ASCH domain-containing protein (Ruminococcus bromii): nanobody design notes

Target, ASCH domain-containing protein from Ruminococcus bromii (possibly one domain of it): MNNILISIKPQWCNLILNGRKTLEIRKSKPNLTTPFRCYIYCSEKNAQNPHHILEIHNSDGKIIKANGKVIGEFICDYIKEYRTELYESDGEYYENIREVWQSEDDSSEEEYRIIVSNDNGNLNHNEILQKSCLSLDELKKYVGLGDSHFFSWHISDFKLYDKPISIEKAPQTWCYCAKIKGEQNESDKKRSQ
Starting design, a nanobody numbered sequentially from its first residue: EVQLVESGGGQVETGGSLRLSCQASGSTFSDYPMAWFRQRPGKEREFVATIYPLGVTITYGSSVKGRFTISRDNAKSTVYLQMNSLKPEDTAVYYCYAFKPGSSSWGQGTQVTVSS

Backbone model:
């Protein structure tokens, strides 16, 4: 199993369709070498916002509700690592999000840059918020603050399926999977168990 | 509310080509999908093509796939439909449509007539 099946809520699926969202934020990453294929399952579990029905047009000219189906795929071609930092100095409270990577000069050391800080508002070139389409509050709520560790999965080569694919068991977040063919053949849909 | 104005319709012989344009009003054109629909004589309106923002995702109706090309120019707030290899059954009023949340709208249509 060398692919990922990832559950994404309808509003974020729409932003991927529109080309606005090119980073998916997750608390973990797969044990796979990039690039790898990700299948998008559009979740049904956003009852709090009924505006988030995902509708697509297929080649038959019909509008299809794509919630609860595999709508397409992308290539994750790179992943970046981030950490939140919460600390106190001289009675003042500081909160940062930083991108981290291994130093080229010393493999035992990490390098970093601060990408979000509460002492200056948002930086003008804060790529993670713009490309993930998350507000700072949404990002903080999802990842948590104070020693959190998260990843951005880059979305490239997105392909929308003409006919979304029904599956029997959807992941809560994401799982490893075998290649899913784009055809809706009943023999290809049967599971071994 | 977005207003849509189509142009480029006309009469053409079978096998010919036409390019339709649709100019949208408003400042958020690049934020929503645009589409073309058509209504053939005596028929209901049918889907032709959709183009999502930034042109990343495009869908075509099966009867036009391979012959028609949808595109958009966000700087000009304009969506286009390049129609090649036209057939008499392509004769219809072509409508531009905006999938703007809360204010979806139709253009008034442009007539395309393909003669034998």
């Amino acid at each position: 199993m060398n692919n990922i099946l990832i559950s994404i809520k309808p509003q974020w699926c729409n932003l991927i369709l529109n080309g606005r969202k090119t980073l998916e934020i997750r608390k973990s990453k797969p044990n796979l070498t990039t690039p790898f294929r990700c299948y998008i399952y559009c979740s049904e579990k956003n009852a709090q916002n009924p505006h988030h029905i995902l509708e697509i047009h297929n080649s038959d000219g019909k509008i299809i509700k794509a919630n609860g189906k595999v709508i397409g795929e992308f290539i994750c071609d790179y992943i970046k690592e981030y950490r939140t930092e919460l600390y106190e100095s001289d009675g003042e409270y500081y909160e940062n999000i930083r991108e981290v990577w291994q130093s080229e000069d010393d493999s035992s050391e990490e390098e970093y840059r601060i990408i979000v800080s509460n002492d200056n508002g948002n930086l003008n070139h804060n790529e993670i918020l713009q490309k993930s389409c998350l507000s700072l509050d949404e990002l903080k709520k999802y990842v948590g603050l104070g020693d959190s560790h998260f990843f951005s999965w880059h979305i490239s080569d997105f392909k929308l399926y003409d006919k979304p694919i029904s599956i029997e068991k959807a992941p809560q977040t994401w799982c490893y999977c075998a290649k899913i063919k784009g055809e809706q053949n009943e023999s290809d849909k049967k599971r071994s168990q | 509310e977005v207003q849509l104005v189509e142009s480029g319709g006309g009469q053409v012989e079978t096998g010919g080509s036409l390019r339709l344009s649709c100019q949208a009003s408003g400042s958020t054109f690049s934020d929503y999908p645009m589409a073309w629909f058509r209504q053939r004589p005596g028929k209901e309106r049918e889907f032709v093509a959709t183009i999502y923002p930034l042109g990343v995702t495009i869908t075509y109706g099966s009867s036009v796939k391979g012959r028609f090309t949808i595109s958009r120019d966000n700087a000009k707030s304009t969506v286009y439909l390049q129609m090649n290899s036209l057939k008499p059954e392509d004769t219809a009023v072509y409508y531009c449509y905006a999938f703007k949340p809360g204010s979806s709208s139709w253009g008034q249509g442009t007539q395309v007539t393909v003669s034998s």

The structures here are computed, and every binding call is read from how those predicted interfaces score, not from a measurement.

Design 1. The Y to E variant at position 52 has a lower predicted affinity for the target than the parent sequence, which here is the starting design. Y52 sits in CDR2, the second of the three binding loops. The mutation replaces a large aromatic side chain, with a hydroxyl at its tip, by a shorter one that carries a negative charge. The models give no dependable placement of the binder with either residue, so no contact can be blamed. Losing the aromatic ring and adding a charge may both count against glutamate. The parent sequence is unchanged.

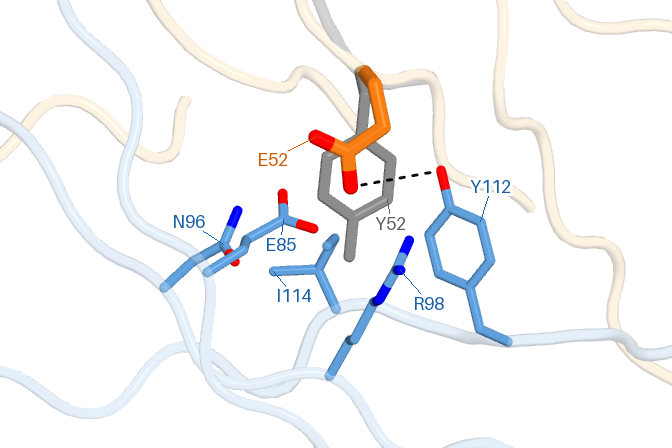
Y to E at position 52, old side chain gray and new one orange, with target residues E85, N96, R98, Y112 and I114 in blue and the old binder laid onto the new pose. Only one of the repeated predictions is pictured each time, with dashes for its possible hydrogen bonds; the description keeps to bonds found in a majority of the models.

Design 2. In our computational screen, T to N at position 57 is predicted to weaken binding. T57 lies near the end of CDR2. Both side chains are polar and uncharged, but threonine also has a methyl group, while asparagine ends in an amide and is a little larger. The predicted pose is unreliable before and after the change, so the contacts do not explain the result. One possible reason is that asparagine gives up the small greasy part of threonine. The starting design remains the parent sequence.

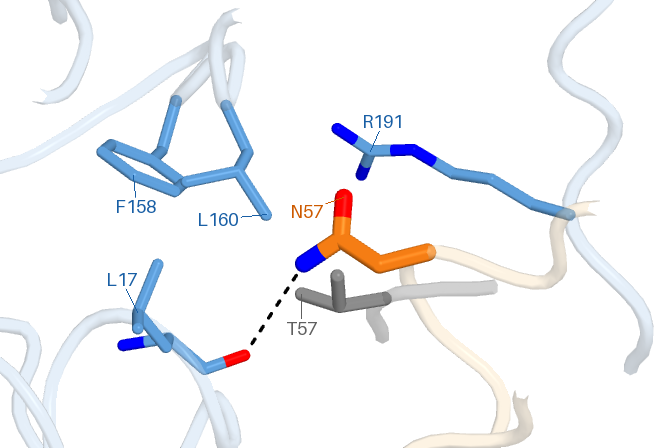
T to N at position 57, with target residues L17, F158, L160 and R191.

Design 3. With L to F at position 54, the binder likely ranks below the parent sequence. L54 is in the middle of CDR2. Both residues are hydrophobic, so the mutation mainly tests shape: a flat, bulky ring in place of a smaller branched chain. Neither version has a trustworthy pose, and the models cannot show what the ring gains or loses. Its extra bulk may be hard to accommodate. The mutation is not kept.

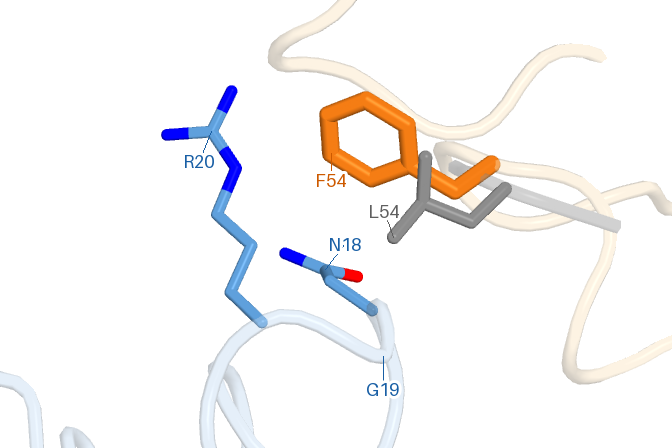
L to F at position 54, with target residues N18, G19 and R20.

Design 4. If L to E at position 54 is tested, it is predicted to come out behind the parent sequence. This is the same CDR2 position, now with a negatively charged side chain in place of a hydrophobic one. Again there is no pose firm enough to compare contacts. A plausible reason is that glutamate loses leucine's greasy surface and would have to give up water to be buried. The parent sequence keeps L54.

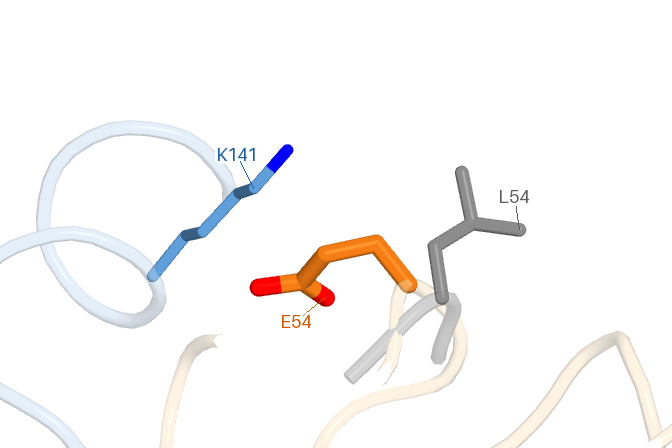
L to E at position 54, with target residue K141 and the old binder laid onto the new pose.

Design 5. Mutation: L to S at position 54 | binding call: predicted weaker than the parent sequence. Serine is small, polar and uncharged, so this design removes most of leucine's hydrophobic surface without adding a charge. The placement of the binder is uncertain with both residues, and the contacts are silent on the cause. The likeliest reading is that the lost hydrophobic bulk matters. L54 stays.

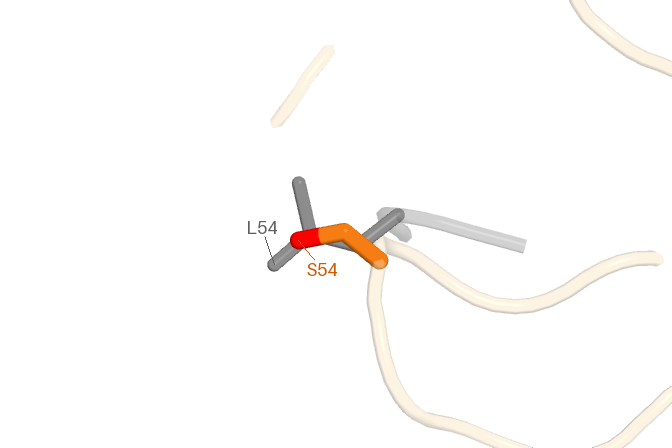
L to S at position 54, with the old binder laid onto the new pose and no target residue close enough to be drawn.

Design 6. The Y to W variant at position 52 has a lower predicted affinity for the target than the parent sequence. The design returns to the CDR2 tyrosine and this time keeps an aromatic side chain. Tryptophan is larger, though, and has no hydroxyl. With no well-defined pose on either side of the change, the models do not say which difference counts. The result does suggest that being aromatic is not enough at this position. Y52 is retained.

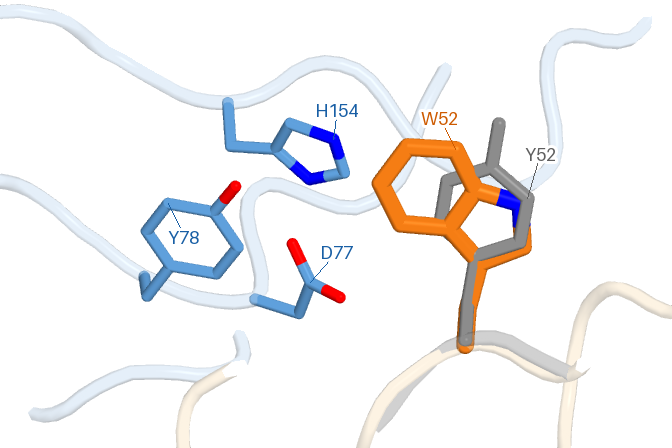
Y to W at position 52, with target residues D77, Y78 and H154 and the old binder laid onto the new pose.

Design 7. In our computational screen, T to Y at position 57 is predicted to weaken binding. Here the small CDR2 threonine becomes a large aromatic residue that still carries a hydroxyl. The binder's position on the target is not settled in either model, so there are no contacts to weigh. Tyrosine may simply be too big for the space threonine occupies. T57 remains in the parent sequence.

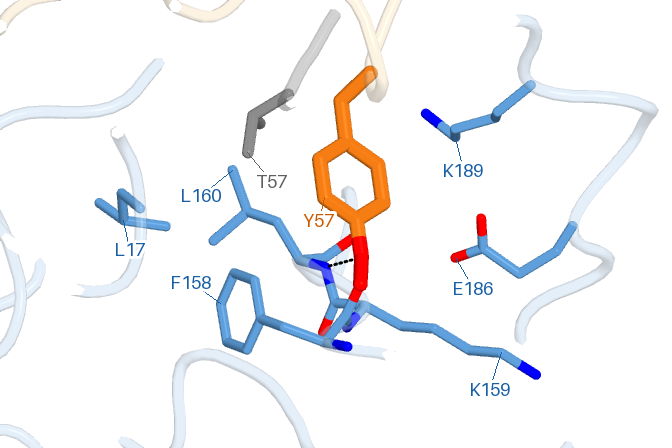
T to Y at position 57, with target residues L17, F158, K159, L160, E186 and K189.

Design 8. With P to L at position 33, the binder likely ranks alongside the parent sequence. P33 is in CDR1, the first binding loop. The mutation exchanges a rigid, compact hydrophobic residue for a longer and more flexible one. No reliable pose is available for either, and nothing in the models explains the near tie. Perhaps the position tolerates both because both are hydrophobic. With no predicted gain, the mutation is not carried forward.

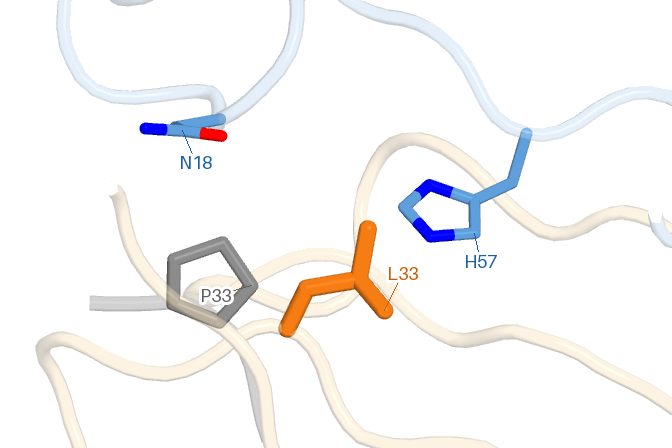
P to L at position 33, with target residues N18 and H57.

Design 9. If P to G at position 53 is tested, it is predicted to come out far ahead of the parent sequence. Position 53 is in CDR2, between Y52 and L54. Proline has no dependable contact to report, because the earlier pose is unreliable. Glycine is modelled just within reach of the target's N18, which is too slight a contact to account for so large a change. Proline stiffens a chain and glycine loosens it, so the benefit may come from a loop that can settle differently. G53 is carried forward into a new parent sequence.

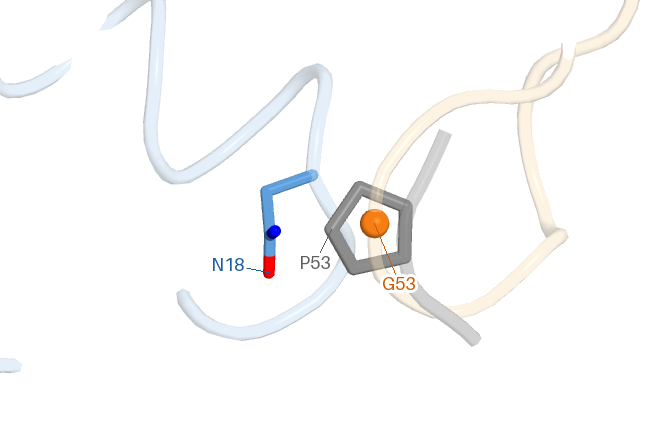
P to G at position 53, with target residue N18.

Design 10. Mutation: Y to Q at position 97 | binding call: predicted improvement over the parent sequence. Position 97 is in CDR3, the third binding loop, where the tyrosine makes no steady contact with the target. Glutamine is modelled with a hydrogen bond to the target's H57. Elsewhere, the binder's F37 now packs against H57, T50 hydrogen-bonds to H57, and the backbone of G53 hydrogen-bonds to N18. In exchange, the backbone hydrogen bond from S30 to N18 is lost, along with L54's packing on N18 and G19. The added polar contact with H57 may contribute, but several contacts shift at once. Q97 joins G53 in the parent sequence.

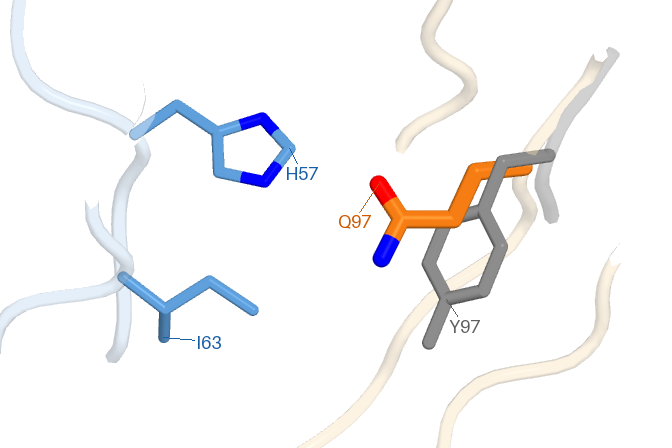
Y to Q at position 97, with target residues H57 and I63.

Design 11. The F to W variant at position 99 has a higher predicted affinity for the target than the parent sequence. This CDR3 phenylalanine packs on the target's H57 and I63. Tryptophan keeps H57, gives up I63, and packs on E55 and I56 instead. It therefore lies along three consecutive residues of one target strand. Its larger aromatic surface probably helps it cover them. W99 is carried forward.

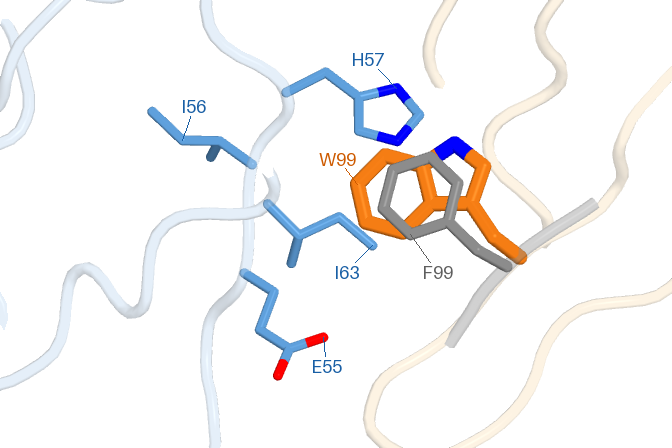
F to W at position 99, with target residues E55, I56, H57 and I63.

Design 12. In our computational screen, G to A at position 53 is predicted to weaken binding severely. The mutation adds a single methyl group to the CDR2 glycine. The backbone hydrogen bond to the target's N18 survives, and the methyl even packs on N18. The binder's S30 gains a backbone hydrogen bond to R20, and Y52 packs on N18, while F47 loses its packing on D60. On paper this is not a poorer set of contacts, so they do not explain the size of the drop. One possibility is that the loop needs the freedom of glycine. The parent sequence keeps G53.

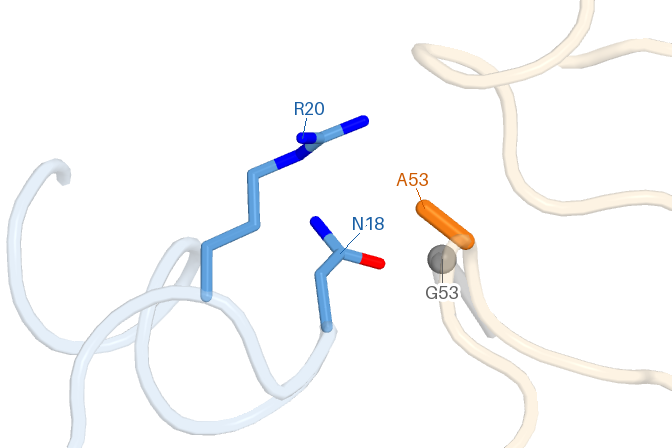
G to A at position 53, with target residues N18 and R20.

Design 13. With Q to Y at position 97, the binder likely ranks below the parent sequence. This puts the original CDR3 tyrosine back, now alongside G53 and W99. In the current parent sequence, Q97 only grazes the target's H57, whereas Y97 packs on it. The backbone of S30 also regains a hydrogen bond to N18, but P101 no longer packs on E55. The direct contact looks fuller with tyrosine, so the contacts do not account for the call. Tyrosine's bulk may disturb the rest of CDR3. Q97 stays.

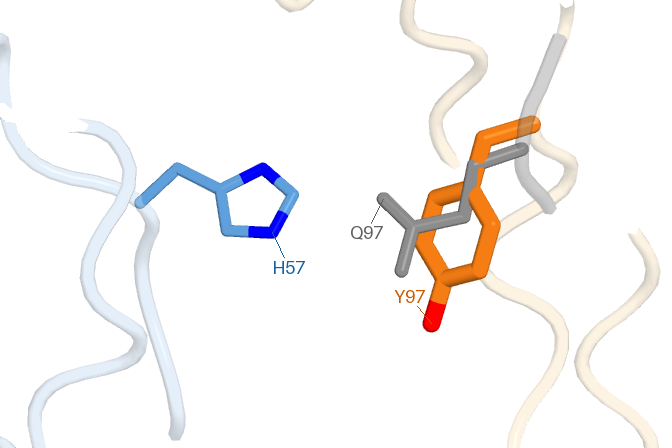
Q to Y at position 97, with target residue H57.

Design 14. If V to M at position 56 is tested, it is predicted to come out behind the parent sequence. V56 is in CDR2, at the edge of the interface, with light contacts to the target's L17, N18 and G19. Methionine is also hydrophobic, but longer and more flexible, and only a light touch on G19 remains. The compact valine may simply suit this edge better. V56 is retained.

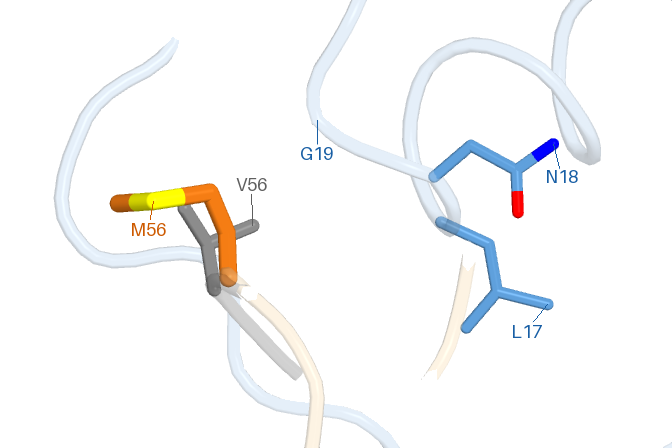
V to M at position 56, with target residues L17, N18 and G19.

Design 15. Mutation: Y to F at position 52 | binding call: predicted to be far weaker than the parent sequence. The change removes only the hydroxyl of the CDR2 tyrosine. Y52 packs on the target's L17 and L160, and its side chain hydrogen-bonds to the backbone of H57. F52 still packs on L17, but the hydrogen bond and the contact with L160 are gone. Phenylalanine has no hydroxyl to replace that bond, which is probably a large part of the loss. Y52 stays in the parent sequence.

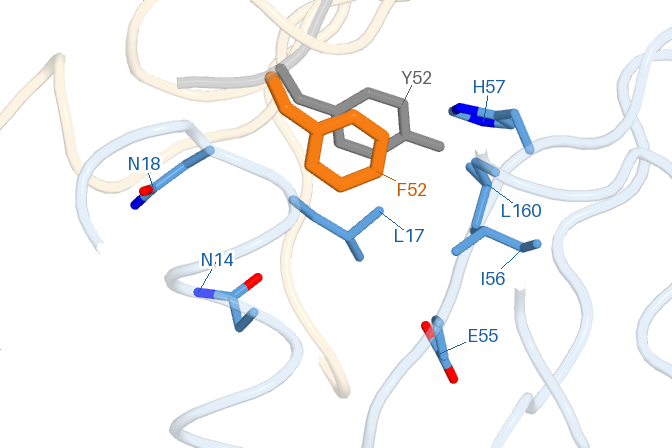
Y to F at position 52, with target residues N14, L17, N18, E55, I56, H57 and L160.

Design 16. The P to L variant at position 101 has about the same predicted affinity for the target as the parent sequence. P101, in CDR3, packs on the target's I53 and E55. Leucine makes only light contacts, with P50, H51 and E55. Elsewhere, F37 now packs on G61, and the backbone of G102 hydrogen-bonds to E55. These gains may offset the looser packing of leucine itself. The mutation is not carried forward.

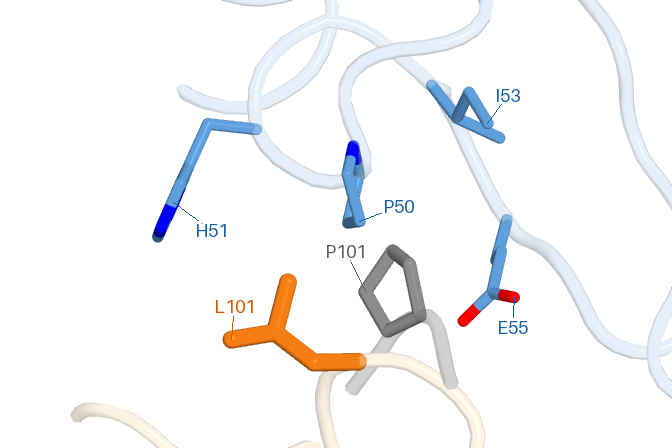
P to L at position 101, with target residues P50, H51, I53 and E55.

Design 17. In our computational screen, P to V at position 101 is predicted to strengthen binding. The comparison is again with P101, which packs on the target's I53 and E55. Valine keeps both contacts and adds packing on P50. It is hydrophobic like leucine but smaller, and that compact shape may be what fits here. V101 is carried forward.

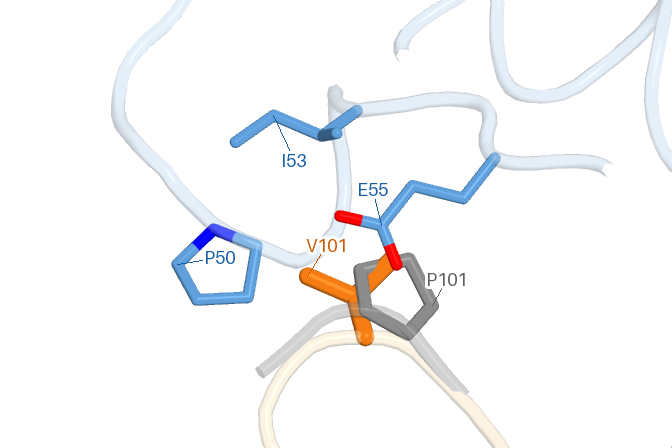
P to V at position 101, with target residues P50, I53 and E55.

The best design overall is this last parent sequence. It combines G53, Q97, W99 and V101, and is predicted to bind far better than the starting design, with a confidently modelled interface.

Final design: EVQLVESGGGQVETGGSLRLSCQASGSTFSDYPMAWFRQRPGKEREFVATIYGLGVTITYGSSVKGRFTISRDNAKSTVYLQMNSLKPEDTAVYYCQAWKVGSSSWGQGTQVTVSS

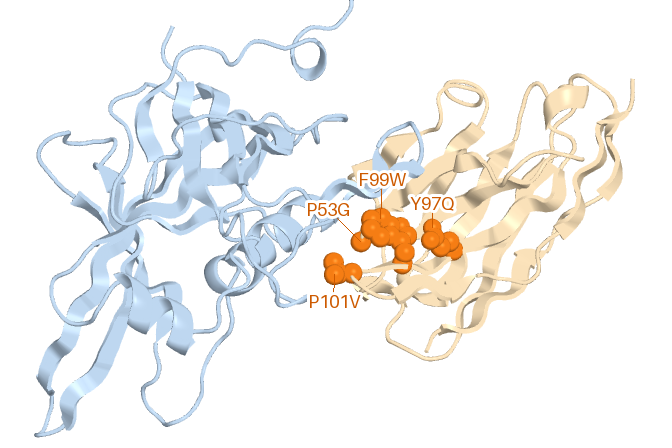
The whole final complex, target in pale blue and binder in pale orange, with the side chains that differ from the starting design shown as orange spheres.

What this target wants from a binder

The predictions favor a binder that works along the target strand from E55 to N58, with H57 at its center, while CDR2 reaches across to L17, N18, G19 and R20.

In CDR2, position 52 calls for tyrosine. It packs on L17, I56 and L160, and its hydroxyl allows a hydrogen bond to the backbone of H57. Glutamate, tryptophan and phenylalanine are all predicted to be worse, so neither a charge nor a plain aromatic ring is a good substitute. Position 53 favors glycine, whose backbone hydrogen-bonds to N18; both proline and alanine score far lower. Position 54 favors leucine, which packs on G19 and R20 in the final model, over a bulkier ring, a charge or a small polar residue. Position 57 favors threonine, small enough to pack on L17 and L160 and able to hydrogen-bond to the backbone of L17. Asparagine and tyrosine both fall behind it. The alternatives at 54 and 57 were compared without a reliable pose, so the reasons there are less certain than the rankings. At position 56, at the edge, valine is preferred to methionine.

In CDR3, position 99 favors a broad aromatic side chain, with tryptophan ahead of phenylalanine, to lie over E55, I56 and H57. Position 101 favors a compact hydrophobic residue against P50, I53 and E55: valine leads, while proline and leucine are about level. Position 97 favors glutamine over tyrosine in two separate comparisons, though its contact with H57 varies and does not fully explain why.

Other contacts come from positions that were never varied: F37 and F47 in the framework, S30 in CDR1, and T50 and T59 in CDR2. They are reasonable to keep, but their importance is untested even in the models. The main things to avoid are a negative charge at 52 or 54, any side chain at 53, and extra bulk at 57. More contact is not always better either, since alanine at 53 and tyrosine at 97 both pack more closely on the target and are still predicted to bind less well.